# Editing a minibinder against an Alr4036 family FMN-binding protein

The target is a pyridoxamine 5'-phosphate oxidase Alr4036 family FMN-binding domain-containing protein from Betaproteobacteria. The sequence used may represent one domain of it.

Target sequence: MKIHLQTPEEIRPQIWKELGRASLDRHHEWRTPVLASADADGLPDARTVVLRQVDAVAGRLTFYTDSRSPKVAQLQAQASAMLVFWSARLSWQLRLRVACSVITSGPEVDALWQGVKQSAAAGDYLSPLPPGAVLPSGSGTADAAEVKVPAPTHSFAVLRAQVLQMDWLELSRDGHRRAQLSASTWEWLTP

The binder is a 64-residue minibinder with two helices.

Starting sequence: NSSDDEDEEMDRRLRARLQAAQQALENADELGLSPEERNALRMMIEMLEEMLEEMAEEKAARQQ

In silico complex, binder last:
Amino acid sequence: MKIHLQTPEEIRPQIWKELGRASLDRHHEWRTPVLASADADGLPDARTVVLRQVDAVAGRLTFYTDSRSPKVAQLQAQASAMLVFWSARLSWQLRLRVACSVITSGPEVDALWQGVKQSAAAGDYLSPLPPGAVLPSGSGTADAAEVKVPAPTHSFAVLRAQVLQMDWLELSRDGHRRAQLSASTWEWLTP
Amino acid sequence: NSSDDEDEEMDRRLRARLQAAQQALENADELGLSPEERNALRMMIEMLEEMLEEMAEEKAARQQ
Repeated sequence: MKIHLQTPEEIRPQIWKELGRASLDRHHEWRTPVLASADADGLPDARTVVLRQVDAVAGRLTFYTDSRSPKVAQLQAQASAMLVFWSARLSWQLRLRVACSVITSGPEVDALWQGVKQSAAAGDYLSPLPPGAVLPSGSGTADAAEVKVPAPTHSFAVLRAQVLQMDWLELSRDGHRRAQLSASTWEWLTP
Repeated sequence: NSSDDEDEEMDRRLRARLQAAQQALENADELGLSPEERNALRMMIEMLEEMLEEMAEEKAARQQ
């Protein structure tokens, strides 16, 4: 049954519900949003990230990342970022302005790492080369060259995104709708 | 097959989360949950039930 949402007060709970679904369903379109950040020169940079947890009460999203990844340095230097979600099923674009923090150690990281360590993704955080490292010319692949791997430690890190503002766009043959939502207020916008 | 195994694993995970959320809501007073946290649990329960129902409907449709 499709519910027609009339006001942003009705839309906000549905947004959080869909984000929650995406964190649990690997096939949900919102599981892999684009995260946009600023590099050291203030230029935009962006990549896909995987939504792992949603805390609707706190207004917070959780992603996993490699502590050596360029996005980590970028977000540590400038915490303000944007997440962009698209769902063809809902005909929704959701843009979230977020404040990010990166957590590289401590009980929470340790606990989450234990779960990831037993999954097929574990190797992503044990690789001898960081994401984005320059490879020798000609191959395009990371060959098993003479790479000195430090003592067995992981580069697993947790990225937390505190949601500050939402921009919601719905495409419809009956008329597109757009709204801006913050913690306590909202406005209809032109599409 | 591996697609069926993945669906069964997801079903199991969703049911475990549903049970945990229902248990937390039943114990809301002991856990000191705020009204907002209780509402979030109710919304999570509804979401999980809808996801499980959709999975059951999709499975039934594949068997026709």

The target's site comprises helical residues P13, K17, G20, R21, S23, L24 and R31, strand residue D55, and loop residues D25, R26, H27, V57 and A58.

None of these binders has been made or assayed, so every structure and outcome is a computed prediction. All edits are to the binder. Each mutant is built from and compared with the reference, the best design so far, which is initially the starting sequence.

## E30R and E37R

Binder E30, in helix 1, makes no lasting contact with the target, while E37, in helix 2, rests against target V57. Is the mutant with arginine at both positions a better, worse or equal binder?

Far better, by prediction, and it becomes the reference. R37 keeps the V57 contact and adds a salt bridge to target D55. R30 makes no lasting contact, and binder E46 loses its bridge to target K17. Swapping a negative charge for a positive one near D55 is the likeliest explanation, though the edits are not separated.

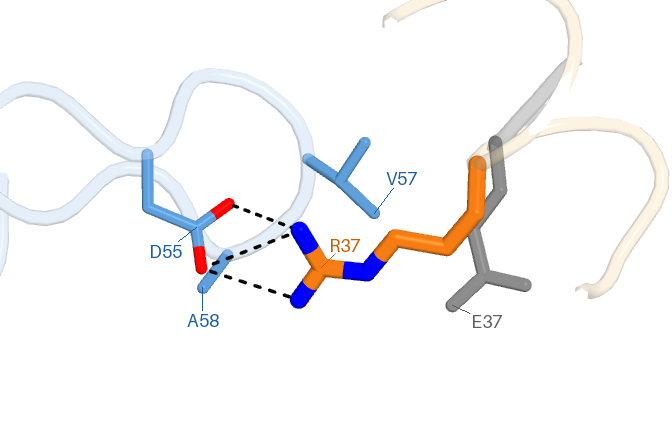
E37R beside target D55, V57 and A58, with the old side chain in gray, the new one in orange and target residues in blue. In every panel, a dashed line is a polar contact in that particular model; the text counts only contacts that most of the models share.

## E6L and M47I

Binder E6, in helix 1, forms a salt bridge with target R26. M47, in helix 2, lies across target K17, G20 and R21. Would E6L with M47I tighten or loosen the grip?

Loosen it, the prediction says, so the reference stays. I47 keeps methionine's partners, but L6 lets go of R26, and binder M10 and L14 lose target D25 and L24. Helix 2 picks up contacts with target K17 and V57, apparently too little to compensate. Losing the bridge may unsettle helix 1.

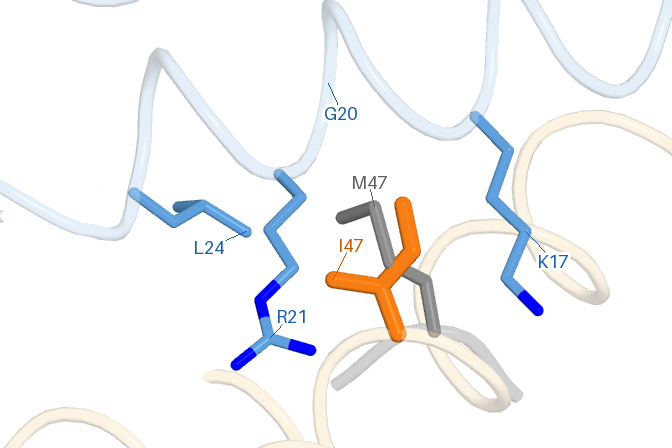
M47I with target K17, G20, R21 and L24.

## M10F, E36A and K59M

Binder M10, in helix 1, sits against target D25. In helix 2, E36 grazes target V57 and K59 is away from the interface. With these edits, would the complex be more or less stable?

About equally stable in the model, so none is kept. F10 reaches target L24 as well as D25, but binder M51 loses its L24 contact, perhaps an even trade. A36 still grazes V57, and M59 stays clear.

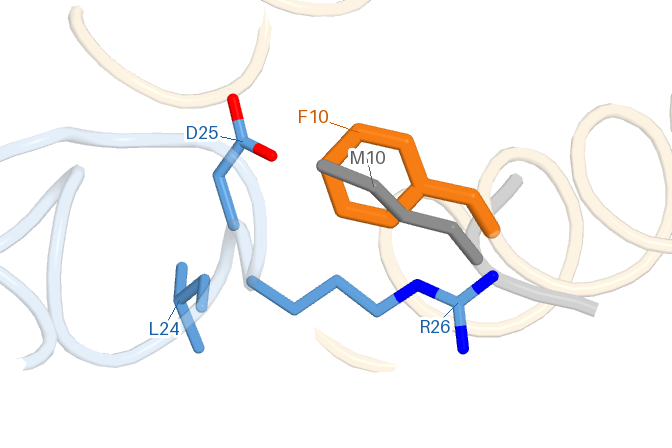
M10F with target L24, D25 and R26.

## M10F, Q22R and E36A

M10F and E36A again alter the binder residues beside target D25 and V57, now with an edit at Q22, a helix 1 residue off the interface. Which direction does binding move?

Nowhere; predicted binding stays about flat, and the reference holds. F10 again gains target L24 while binder M51 loses it. A36 only brushes V57, and R22 finds no partner. Binder E46 regains its bridge to target K17, without evident benefit.

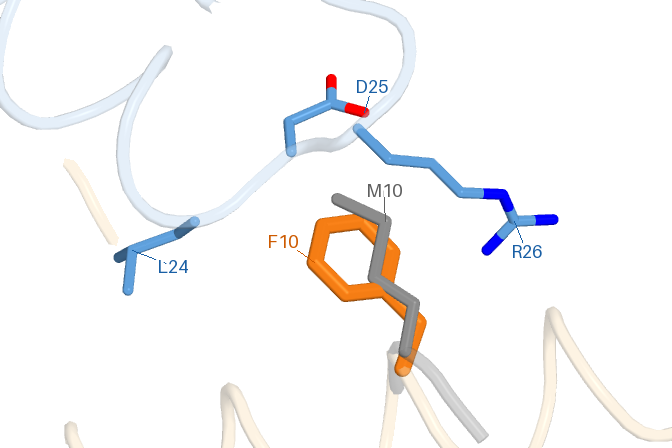
M10F beside target L24, D25 and R26.

## M10F and R17H

Binder M10 contacts target D25, and R17, also in helix 1, only brushes target L24. Would phenylalanine and histidine here be a gain or a loss?

A predicted gain, and both edits enter the reference. F10 and H17 both settle against L24, while binder M51 loses it. A compact ring may suit this leucine better than a long, charged arginine. The earlier M10F mutants were neutral, which points toward R17H or the pairing, but histidine is never tried alone.

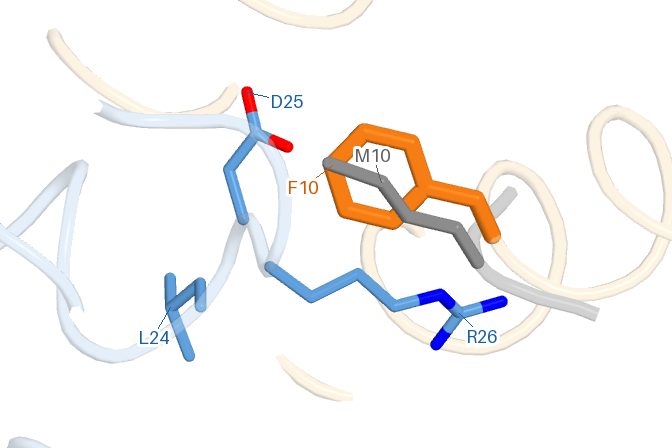
M10F near target L24, D25 and R26.

## H17V, R37F and M51W

Binder H17 leans on target L24, R37 bridges to target D55, and M51, in helix 2, lies against target R21. What happens to binding with valine, phenylalanine and tryptophan in their places?

It is predicted to fall sharply, and the edits are dropped. No reliable binding arrangement emerges, so new contacts cannot be read. Phenylalanine cannot form the salt bridge, valine may fall short of L24, and tryptophan may crowd R21. Any of these could contribute.

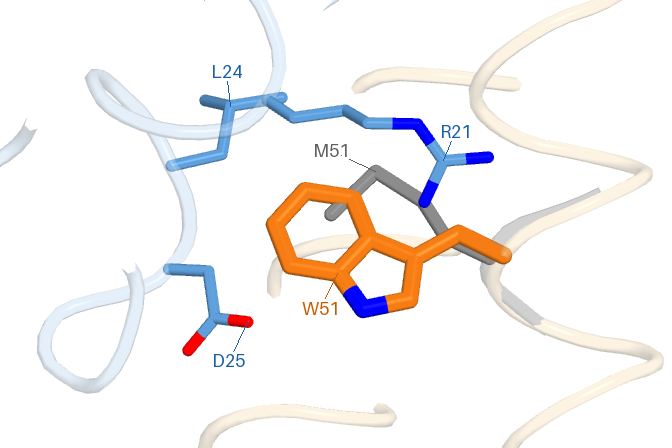
M51W, laid onto the reference's pose, with target R21, L24 and D25.

## A16S and E58R

Neither binder A16, in helix 1, nor E58, in helix 2, holds a contact with the target. Is this mutant better, worse or the same?

About the same, as computed, and the reference is unchanged. S16 and R58 also stay clear, which probably explains why even a charge reversal matters little.

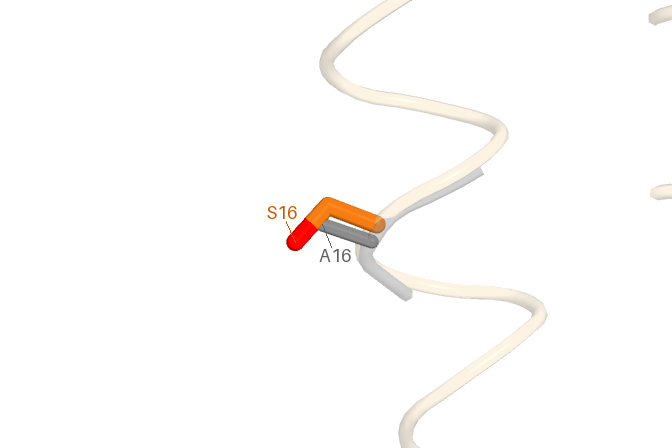
A16S, with no target residue close enough to draw.

## E6K, E36S and E54M

Binder E6 bridges to target R26 and hydrogen-bonds to target H27. E36 grazes target V57, and E54, in helix 2, bridges to target R21. Would these edits tighten or loosen the grip?

Loosen it greatly, by prediction, and they are discarded. The model cannot place this mutant with confidence. A plausible cause is that the acids facing R26 and R21 are both gone, with K6 bringing like charge toward R26.

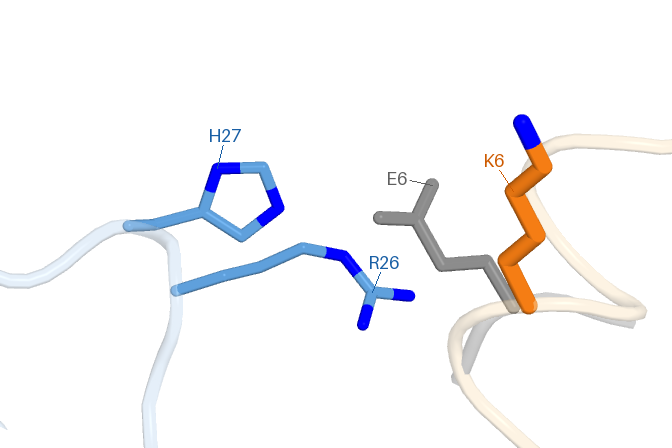
E6K, laid onto the reference's pose, with target R26 and H27.

## S3Q and Q22R

Binder S3 and Q22 both lie in helix 1, without lasting target contacts. With glutamine and arginine there, would the complex be more or less stable?

About equally stable in the prediction, so neither is adopted. The new side chains do not engage the target. Binder E50 loses its bridge to target R21, with no clear cost.

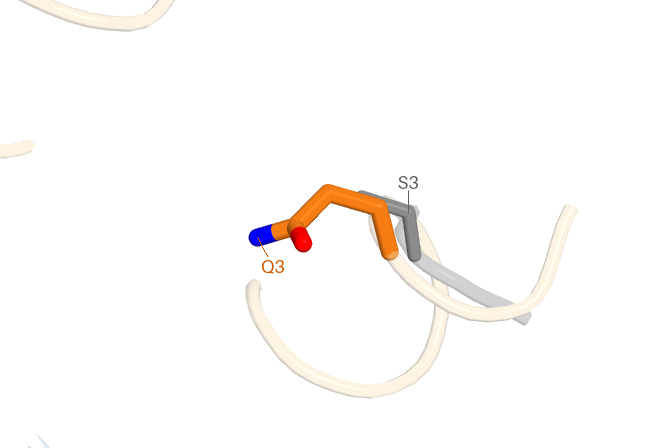
S3Q, with no target residue near enough to show.

## D11E, R13K and M55L

Binder R13, in helix 1, hydrogen-bonds to the backbone of target L24. D11, in helix 1, and M55, in helix 2, are off the interface. Which direction does binding move with these conservative edits?

Upward, in the model, and all three join the reference. K13 keeps the hydrogen bond and also nestles against L24, although it approaches the like charge of target R31 and binder F10 loses L24. E11 and L55 gain no contacts. Lysine may fit better, or the other edits may steady the helices; the contacts do not settle it.

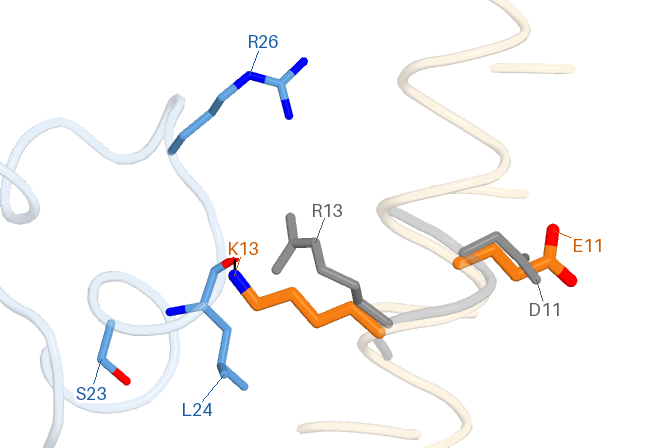
R13K and D11E with target S23, L24 and R26.

## F10L, E36A and R37E

Binder F10 rests on target D25, E36 skims target V57, and R37 contacts both V57 and target D55. Would this set be a gain or a loss?

A large predicted loss, so the reference stands. L10 retains D25, A36 still skims V57, and binder K13 is no longer close to target R31. E37, however, loses the salt bridge and only grazes V57. This mirrors the first mutant and strengthens the inference that D55 favors a positive partner.

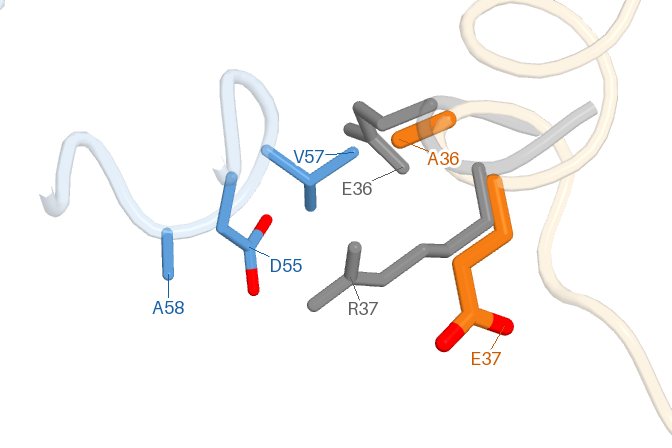
R37E and E36A with target D55, V57 and A58.

## E9A, A24K and E26R

Binder E9, A24 and E26 are helix 1 residues with no lasting hold on the target. What happens to binding when these edits make the helix more positive?

It likely stays put, the prediction says, and they are not kept. None of the new residues engages the target, suggesting that added positive charge does little without a partner.

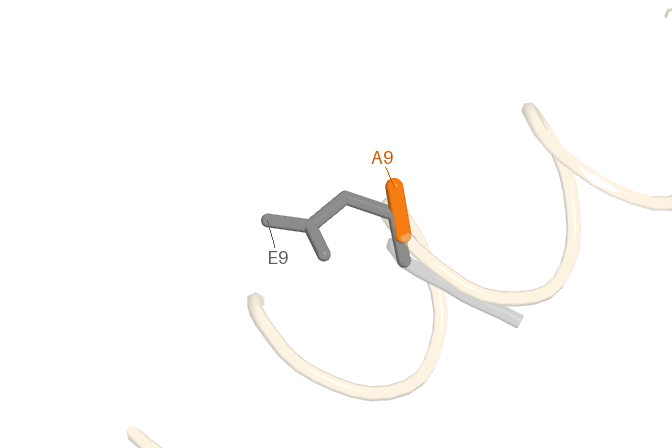
E9A, with no target residue within drawing range.

## P35E, E36A and E58R

In helix 2 of the binder, P35 and E58 are off the interface, and E36 lightly touches target V57. Is this mutant better, worse or the same?

The same, roughly, in predicted binding, so the reference remains. E35 and R58 find no partners, and A36 touches V57 just as lightly.

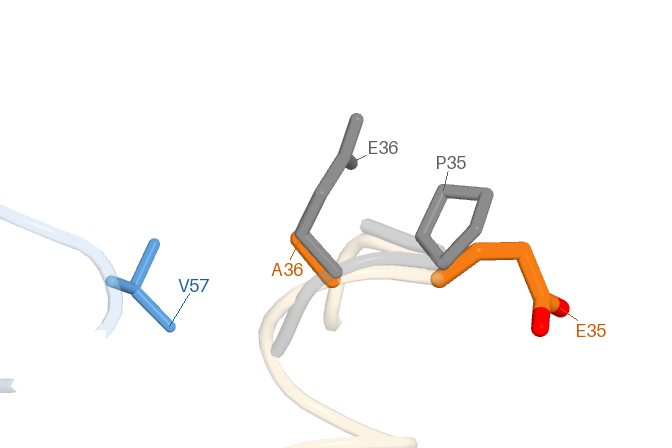
E36A and P35E with target V57.

## A16S and E36A

Binder A16 lacks a target contact, and E36 just reaches target V57. Would this pair tighten or loosen the grip?

Neither, most likely; the computed result is about level, and the pair is left out. S16 stays clear while A36 sits more firmly against V57, a contact that seems to add little.

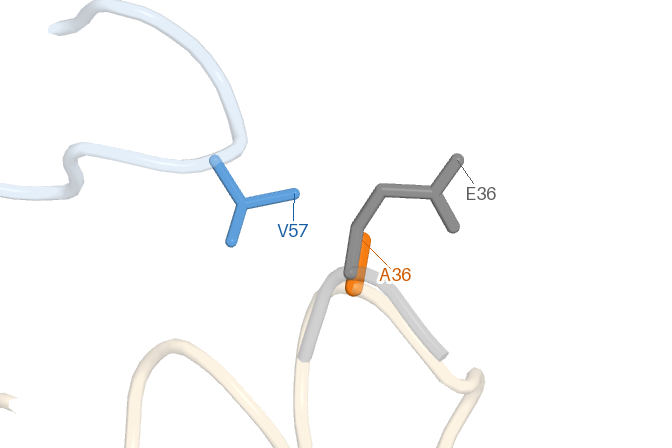
E36A with target V57.

## E6L, R37Y and A40T

Binder E6 bridges to target R26, R37 bridges to target D55, and A40, in helix 2, brushes target V57. With these edits, would the complex be more or less stable?

Much less stable, by prediction, and the reference is retained. L6 still touches R26 but cannot pair with its charge, and Y37 loses both D55 and V57. T40 settles against V57, and binder K13 is no longer near target R31, but these changes probably cannot offset the missing bridges.

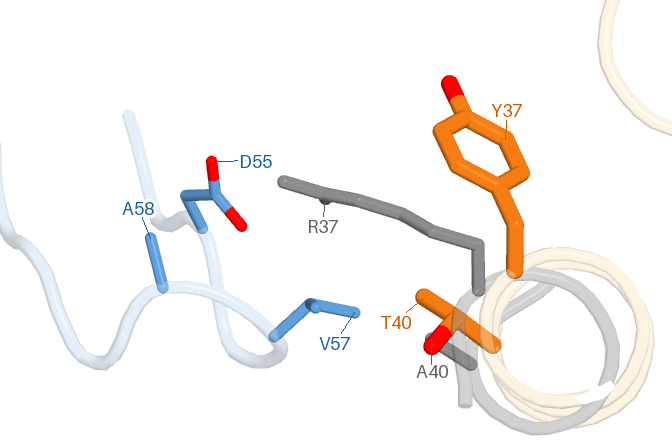
R37Y and A40T with target D55, V57 and A58.

## M47S and M51Q

Binder M47 covers target K17, G20 and R21, and M51 adjoins R21. Which direction does binding move when both turn polar?

Steeply downward in the prediction, with no dependable pose, so neither is kept. Methionine can cover the surface that glycine leaves open and the hydrocarbon stems of lysine and arginine. Small serine and polar glutamine probably give up that nonpolar packing.

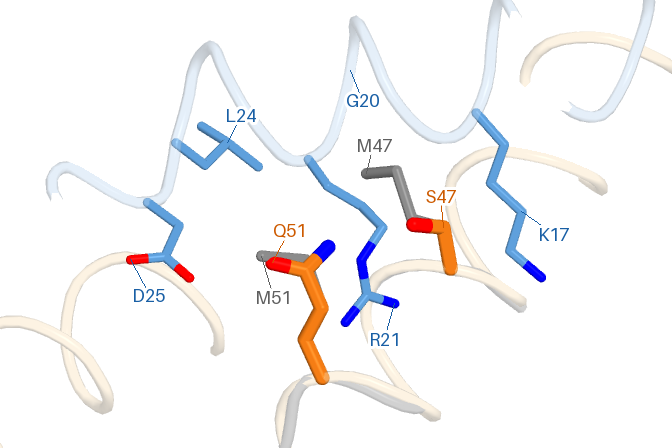
M47S and M51Q, laid onto the reference's pose, with target K17, G20, R21, L24 and D25.

## F10P, M43P and E50M

Binder F10 contacts target D25. In helix 2, M43 grazes target P13, and E50 bridges to target K17 and R21. Would these edits be a gain or a loss?

A heavy predicted loss, and they are rejected. No trustworthy pose is found. Proline lacks the backbone hydrogen that a helix needs and may distort both helices, while M50 cannot form salt bridges. Their separate effects are unknown.

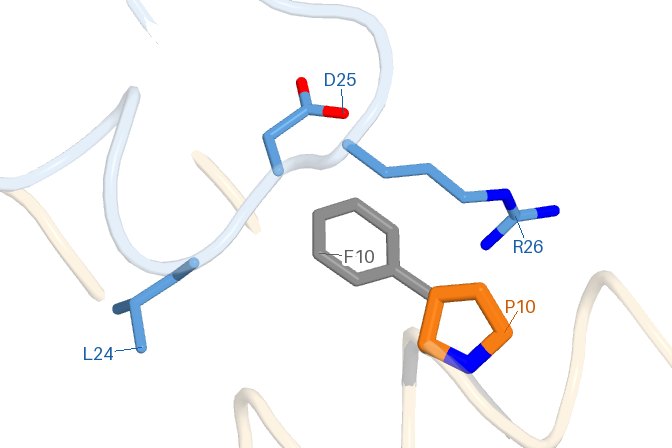
F10P, laid onto the reference's pose, with target L24, D25 and R26.

## The final design

The best design overall carries M10F, D11E, R13K, R17H, E30R, E37R and M55L. It is predicted to bind far better than the start, with a confidently modelled interface.

Final sequence: NSSDDEDEEFERKLRAHLQAAQQALENADRLGLSPERRNALRMMIEMLEEMLEELAEEKAARQQ

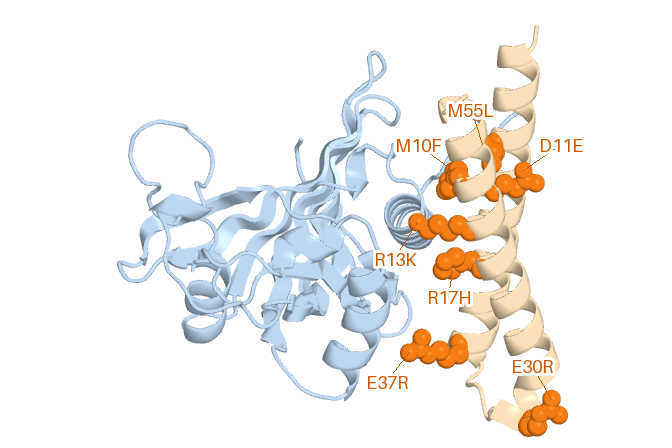
The final complex, with the target in pale blue, the binder in pale orange and side chains that differ from the start as orange spheres.

## What this target wants

The predictions favor charges matched to particular partners: arginine at binder position 37 for target D55 and V57, and glutamates at 6 for target R26, at 50 for target K17 and R21, and at 54 for R21.

They also favor close packing. Methionines at binder positions 47 and 51 cover the target helix around G20 and R21. Binder K13, L14 and H17 gather around target L24, with K13 hydrogen-bonding to its backbone, while F10 rests against target D25.

The predictions argue against acidic or aromatic residues at 37, removing the interface glutamates, making 47 and 51 polar together, and placing prolines within the helices. Edits at 36, and most edits away from the interface, show little effect. Because every mutant combines edits, each single-position preference remains an inference.